Researcher: The target is a B3 domain-containing protein from Solanaceae, possibly just one domain of it: MEKKPEKKEKMVKNTKEDIAAALIMAGFKRTEKRREEEAKKRRNLGTKPEFGYSIDGTKLPRFPPIQNLKQIIGKCSYPFEKKMTKTDLDYDGDKFSLNIYDVKRAILPLLNEHEIGNIGTGISVKTFDQSGNCYEMIFQTYRNSIYKLYNGWKKLLKYHKLKKNGDYYAAVWMFRHKENDGLCFALM

The starting design is a 68-residue minibinder: SLFDRIDEILERLLDPGRFDEDEALAFIERILAFLRERMDRDPEYREMYERVLRHREEVRRVYREARR

Here is the predicted structure of the unmutated complex.
């Protein structure tokens, strides 16, 4: 049932709110686009970022294009990209925080109920990088509001010589290891 | 509605994997500035402004926890 005065006032209010929301959302989207352009600028300056996603292809490959992994990848998540934060690049922190939305959408569906219950205490995983290195890490959540890989992340930073103030992106997959059904990450 | 869209942005800003803290706080300050311009004319905007202030503290707390 429509209320005559509330409908007209509601329409006018919604129009102003829609314009304001569009402006706020446009600002949010422009910030994300600017991050992508900054990554492209660094690559175009002849710098070879160890973890730079190519923005010429806005699509990530379905599977991690890492030479050694084709033989061991079982069920594999859809990928997502994240920009490394200052906290990710802090060597003393030894932790890499994953995008919450992408974890819930792409990562958690690969886990069984026992594993989902164990994320709070931590799940041992193997993380593979684009060079084929394997790092033992722990996948853990704090109150389902922070998801991180740690206890091995510093070694990856050291191998790739990633700098605290650098602009780096990582493409992230989770997969089941064919031989033992263990949970693994691939980062490139 | 506008407030629903603002709430969506606020929830996304509670993601320390996606943003640095200063970036998340900068978006919150933009939302506060927008609400502040309108809150004297509409008490719903004042209520939303107060809620966003509380959310700013939650953002600070979550990002602090992510650094531990």
């Amino acid at each position: 049932m429509e209320k005559k005065p509330e409908k007209k006032e509601k329409m006018v209010k919604n129009t102003k709110e829609d314009i304001a929301a569009a402006l706020i959302m446009a600002g949010f989207k422009r910030t994300e686009k600017r991050r992508e352009e900054e990554a492209k600028k660094r690559r175009n300056l002849g710098t070879k970022p160890e973890f730079g996603y190519s923005i010429d292809g806005t699509k990530l490959p379905r599977f991690p294009p890492i030479q050694n992994l084709k033989q061991i990848i079982g069920k594999c998540s859809y990928p997502f990209e994240k920009k490394m934060t200052k906290t990710d690049l802090d060597y003393d922190g030894d932790k890499f925080s994953l995008n919450i939305y992408d974890v819930k959408r792409a990562i958690l569906p690969l886990l069984n109920e026992h594993e989902i219950g164990n994320i709070g205490t931590g799940i041992s995983v193997k993380t593979f990088d684009q060079s084929g290195n394997c790092y033992e890490m722990i996948f853990q959540t704090y109150r389902n509001s922070i998801y991180k890989l740690y206890n091995g992340w510093k070694k990856l930073l050291k191998y790739h010589k990633l700098k605290k103030n650098g602009d780096y992106y990582a493409a992230v997959w989770m997969f089941r290891h064919k031989e033992n059904d263990g949970l693994c990450f691939a980062l490139m | 509605s506008l407030f629903d869209r603002i709430d969506e942005i606020l929830e996304r800003l509670l993601d320390p994997g996606r943003f640095d803290e200063d970036e998340a706080l900068a978006f919150i300050e933009r939302i506060l500035a927008f609400l502040r311009e309108r809150m004297d004319r509409d008490p719903e905007y004042r209520e939303m402004y107060e809620r966003v202030l509380r959310h700013r503290e939650e953002v600070r707390r979550v990002y602090r926890e992510a650094r531990r």

How does it sit?

Modeller: The structures and binding changes here all come from computation, with nothing measured. The binder's first two helices lie against a target helix carrying A21, I24, M25 and F28. The loop between them, including D15, G17 and D20, hydrogen-bonds to target I100, K82 and K86. The third helix covers target Y142 and I146.

Researcher: What does E44→D + E65→D do?

Modeller: It is predicted to impair binding. Both acids shorten by one carbon. Position 44 has no lasting contact either way, but E65 lies against target Y142 and I146, while D65 reaches only Y142. Lost reach may be the cost, though the mutations are not separated.

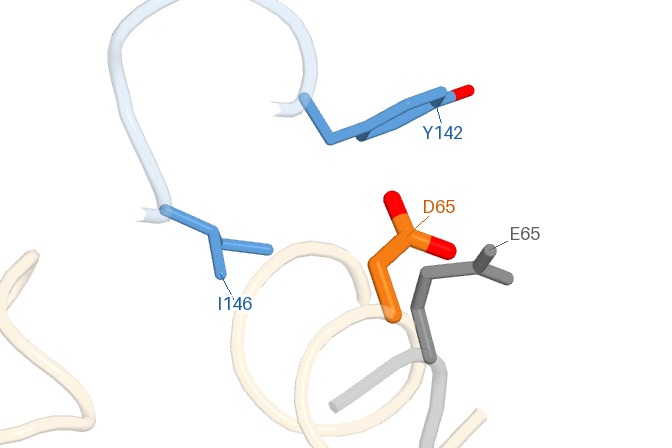
E65→D beside target Y142 and I146, with the old side chain gray, the new one orange and target residues blue. Each close-up shows one of several predicted models, with close polar atoms joined by dashes; the text goes by what most predictions agree on, which may be fewer bonds.

Researcher: And V62→I?

Modeller: Predicted binding improves, making this the working design. Both residues touch target I146, and isoleucine's extra carbon plausibly fits that hydrophobic surface more snugly. Binder I9 loses contact with target I24, as it does in the previous mutant, so that loss explains neither result.

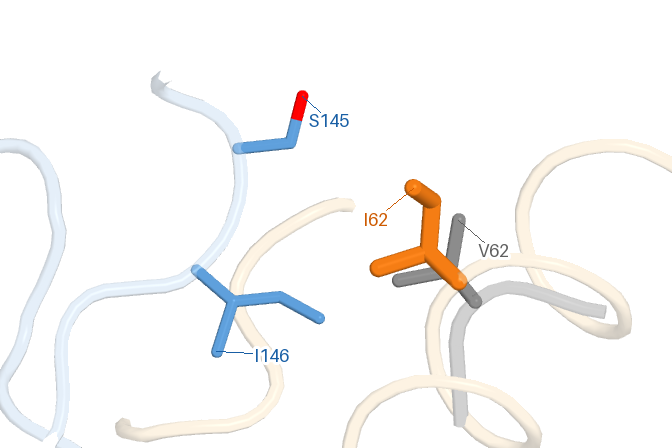
V62→I near target S145 and I146.

Researcher: How about R5→E + F27→L + R38→H + E65→D?

Modeller: Together they are expected to impair binding. L27 loses the phenylalanine's contact with target G27, and D65 again falls short of target I146. E5 and H38 only graze target I24 and I19, probably too little to compensate.

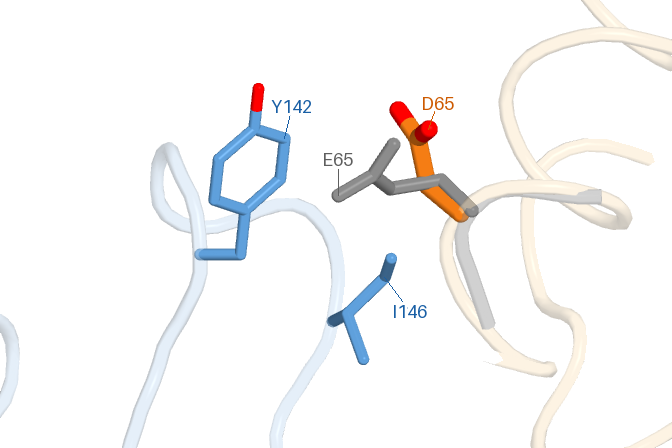
E65→D with target Y142 and I146.

Researcher: What happens with D20→S + E65→R?

Modeller: Binding is predicted to be severely impaired, and the mutant has no reliable placement. In the working design, D20 nestles against target T85 and K86 and hydrogen-bonds to the K86 backbone. Serine removes an acid beside that lysine, while R65 brings positive charge near target R143. Either could be responsible.

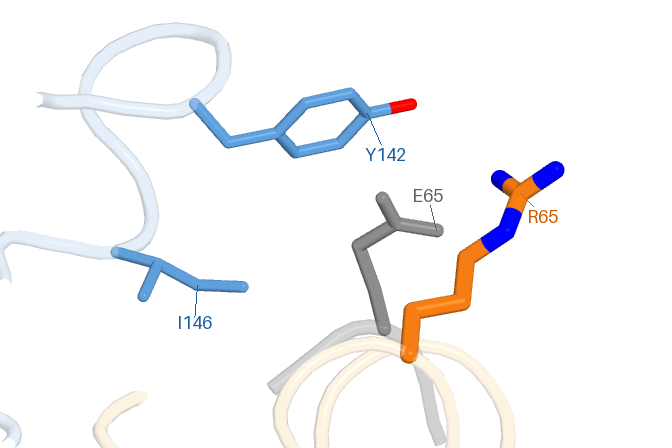
E65→R overlaid on the earlier design's pose, with target Y142 and I146.

Researcher: What about R18→Y + F27→H + E37→A + A66→D?

Modeller: This set is predicted to improve binding and is carried forward. Y18 replaces a positive charge close to target R35 with a ring that rests against it. H27 touches target F28 instead of G27, and position 37 stays off the interface. D66 keeps alanine's contact with target I146 and adds a salt bridge to K95, a hydrogen bond to S97 and a backbone hydrogen bond with K148. Positions 18 and 66 look the likeliest contributors, but neither is isolated.

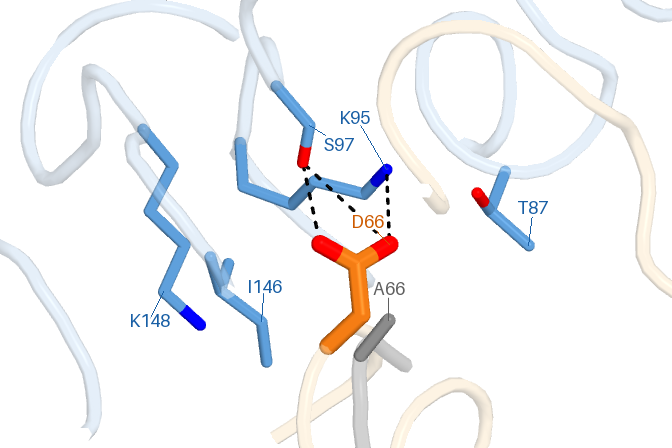
A66→D among target T87, K95, S97, I146 and K148.

Researcher: And G17→Y?

Modeller: That alone is predicted to impair binding greatly, leaving no dependable binding position. G17 makes a backbone hydrogen bond with target K82. A ring probably cannot fit so close to the target, or the loop may need a bend that glycine adopts most easily.

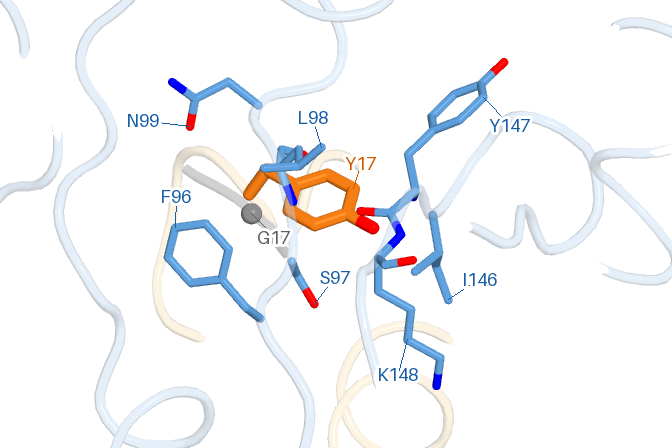
G17→Y overlaid on the earlier design's pose, near target S97, L98, N99 and K148.

Researcher: What does R68→L do?

Modeller: Predicted binding is essentially unchanged, so R68 stays. Either residue hydrogen-bonds to target K148 through the binder's backbone, which needs no particular side chain. Binder E65 also slips off target Y142 and I146, suggesting those contacts are dispensable in this design.

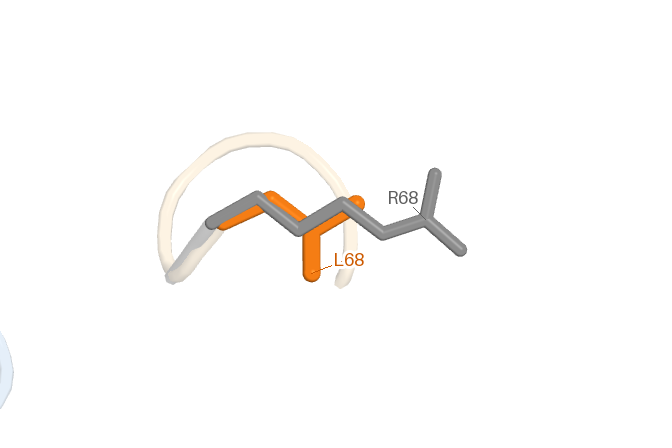
R68→L, with no target residue close enough to draw.

Researcher: And Y18→R + D66→A?

Modeller: Restoring these starting residues impairs predicted binding. R18 gains a salt bridge to target E32 but again puts like charge beside R35. A66 loses the polar bonds to target K95, S97 and K148, although the backbones of binder R67 and R68 pick up K95. This supports keeping Y18 and D66 as a pair, without ranking them.

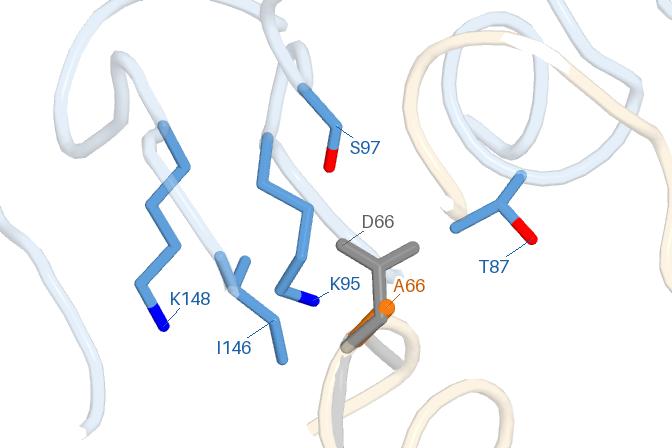
D66→A among target T87, K95, S97, I146 and K148.

Researcher: What about I9→T + H27→M + I62→R + D66→A?

Modeller: The prediction is a large impairment of binding. I9 covers target M25 and F28, whereas the smaller, polar threonine only brushes M25. A66 again gives up the aspartate's bonds. M27 still touches target F28, and R62 adds hydrogen bonds to target S145, but these apparently cannot offset the losses.

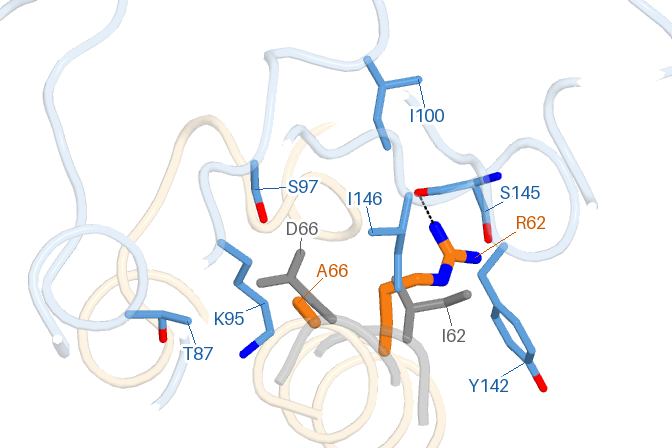
D66→A and I62→R near target K95, S97, S145 and I146.

Researcher: How does D15→M + F19→Y + D22→F + E23→V fare?

Modeller: It is predicted to impair binding heavily, with no trustworthy docked arrangement. The working design's D15 hydrogen-bonds to the backbone of target I100, while D22 and E23 form salt bridges with target K86 and R35. Hydrophobic replacements can do neither job, a likely explanation. The effect of Y19, where phenylalanine touches target F28, cannot be separated.

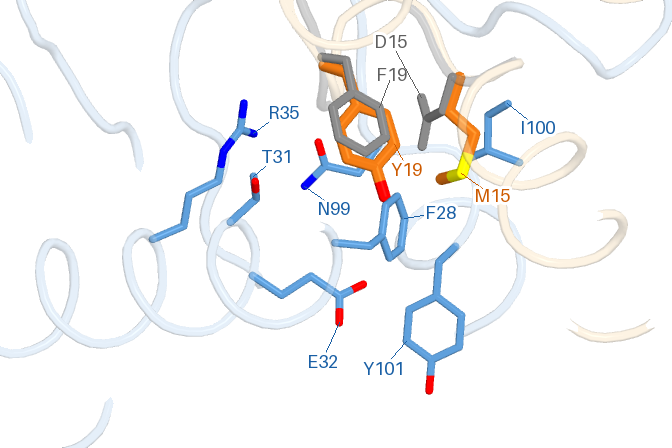
F19→Y and D15→M overlaid on the earlier design's pose, near target F28, E32, N99 and I100.

Researcher: And D15→N + F19→W?

Modeller: These are predicted to improve binding, and both join the working design. N15 keeps the bond to the target I100 backbone and adds one to N99, as an amide can both donate and accept hydrogen bonds. The larger W19 ring extends from target F28 across T31 and E32. Either or both may supply the gain.

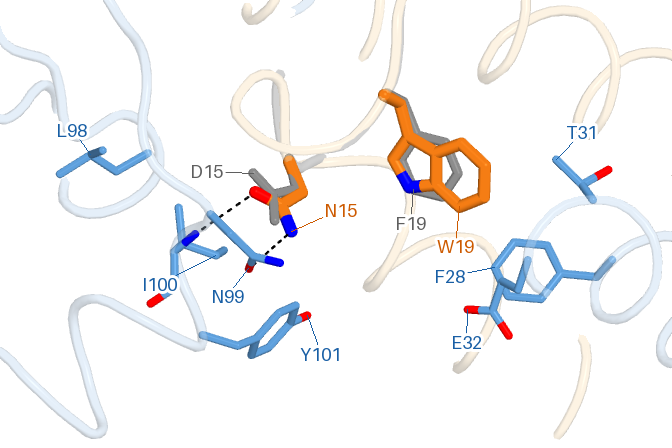
D15→N and F19→W with target F28, T31, E32, N99 and I100.

Researcher: What does Y45→R + R61→F do?

Modeller: It leaves predicted binding about level and is not kept. Position 45 trades a hydrogen bond with target E17 for a salt bridge. F61 loses arginine's hydrogen bond to target Y142 but lies against Y142 and R143 without the charge repulsion, and binder E58 pairs with R143. These exchanges may roughly cancel.

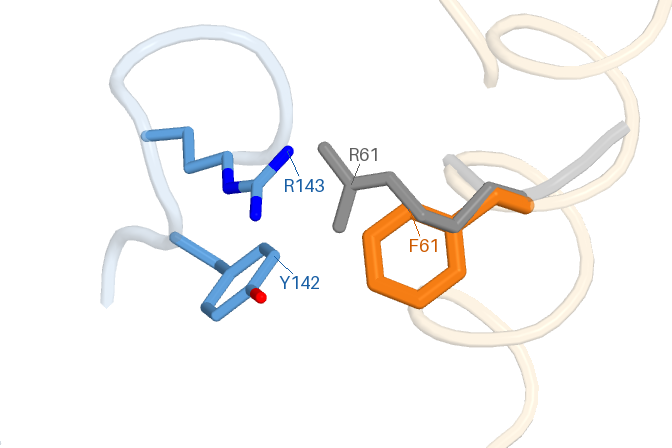
R61→F beside target Y142 and R143.

Researcher: And D42→W + D66→W?

Modeller: Here binding is expected to be sharply impaired, and the binder's placement becomes uncertain. D42 has no regular target partner, so suspicion falls on position 66, where a bulky, uncharged ring replaces the acid bonded to target K95 and S97. A contribution from W42 remains possible.

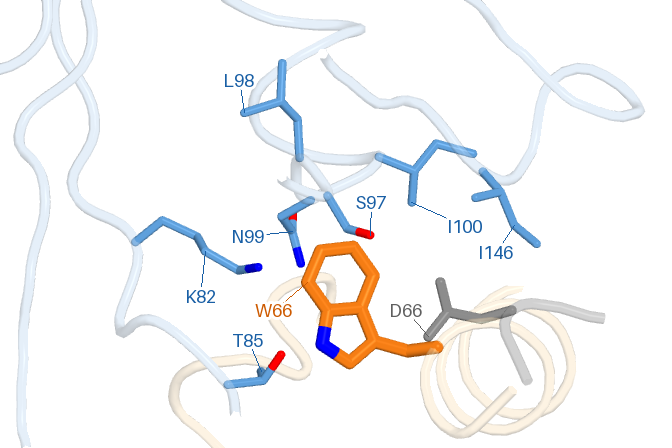
D66→W near target K82, T85, S97, N99 and I146.

Researcher: What about Y45→R alone?

Modeller: No real change in binding is predicted, so Y45 remains. Arginine again forms a salt bridge with target E17, and binder D42 gains one with target K13. Such charge pairs may add little if water competes for them.

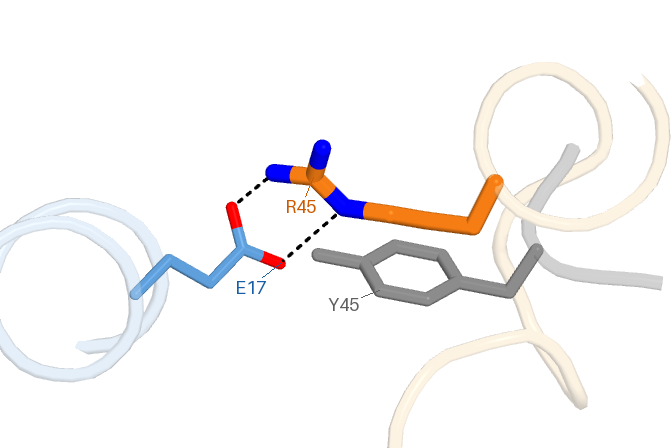
Y45→R beside target E17.

Researcher: And G17→H?

Modeller: Predicted binding is greatly impaired, with no convincing fit to the target. As with tyrosine, a ring replaces the glycine whose backbone bonds to target K82, again suggesting crowding or loop strain.

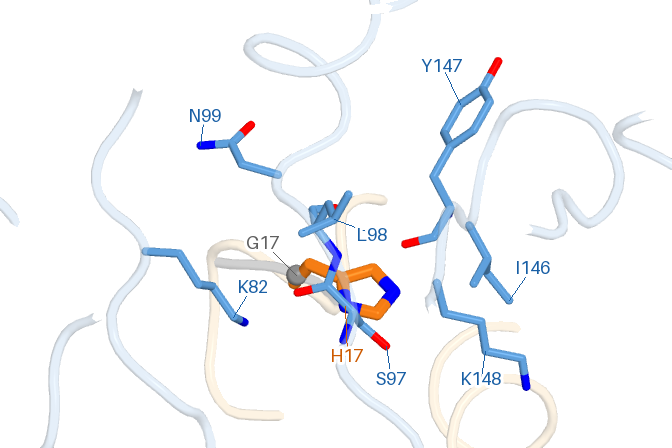
G17→H overlaid on the earlier design's pose, near target K82, S97, N99 and K148.

Researcher: How about N15→D + W19→Y + R61→E + I62→L?

Modeller: The combination is predicted to impair binding. D15 loses target N99, and Y19 gives up target T31 despite gaining a hydrogen bond to E32. E61 only skims target Y142 and R143, forming no salt bridge. L62 adds contact with target S145, while binder L13 leaves target F28. The losses at 15 and 19 fit the earlier gain there, though no mutation is isolated.

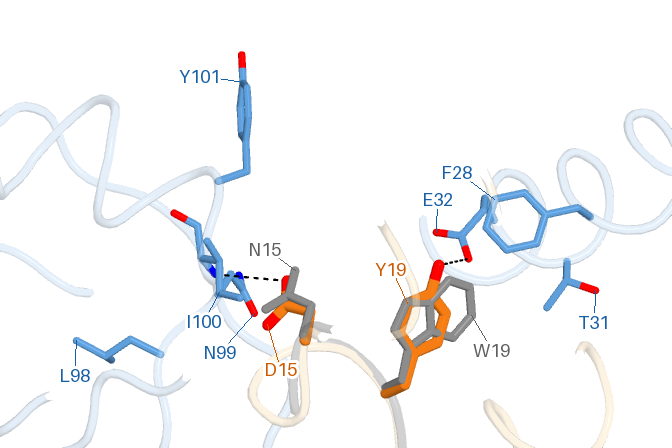
N15→D and W19→Y with target F28, T31, E32, N99 and I100.

Researcher: Which design comes out best?

Modeller: The one carrying D15→N + R18→Y + F19→W + F27→H + E37→A + V62→I + A66→D. It has a confidently modelled interface and is predicted to bind far better than the start.

Its sequence is: SLFDRIDEILERLLNPGYWDEDEALAHIERILAFLRARMDRDPEYREMYERVLRHREEVRRIYREDRR

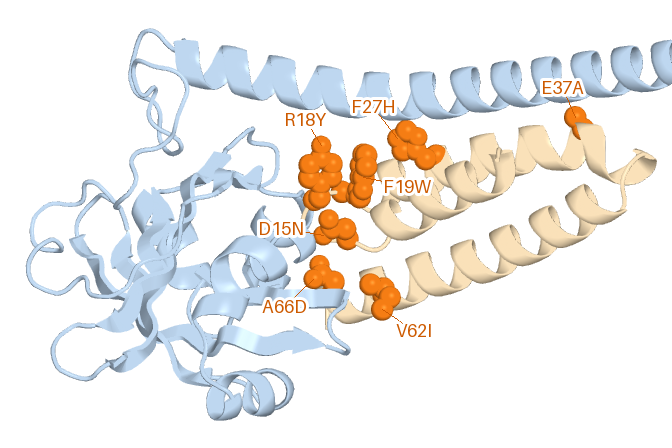
The final complex, with the target pale blue, the binder pale orange and side chains that differ from the start as orange spheres.

Researcher: What does this target want from a binder?

Modeller: The predictions favor hydrophobic cover for target M25 and F28, supplied by binder I9, L13 and W19, and isoleucine over valine at 62, against target I146. In the loop, they favor glycine at 17, an amide at 15 for target N99 and I100, and an uncharged aromatic at 18 beside target R35. Acids suit positions 20 and 22, by target K86, and position 66, by target K95 and S97. Position 45 accepts tyrosine or arginine, and 68 accepts arginine or leucine.

They disfavor rings at 17, a small polar residue at 9, and stripping the acids that face the target's lysines. Only the preferences at 17 and 62 and the tolerance at 45 and 68 rest on single mutations; the rest is inferred from contacts and combined changes.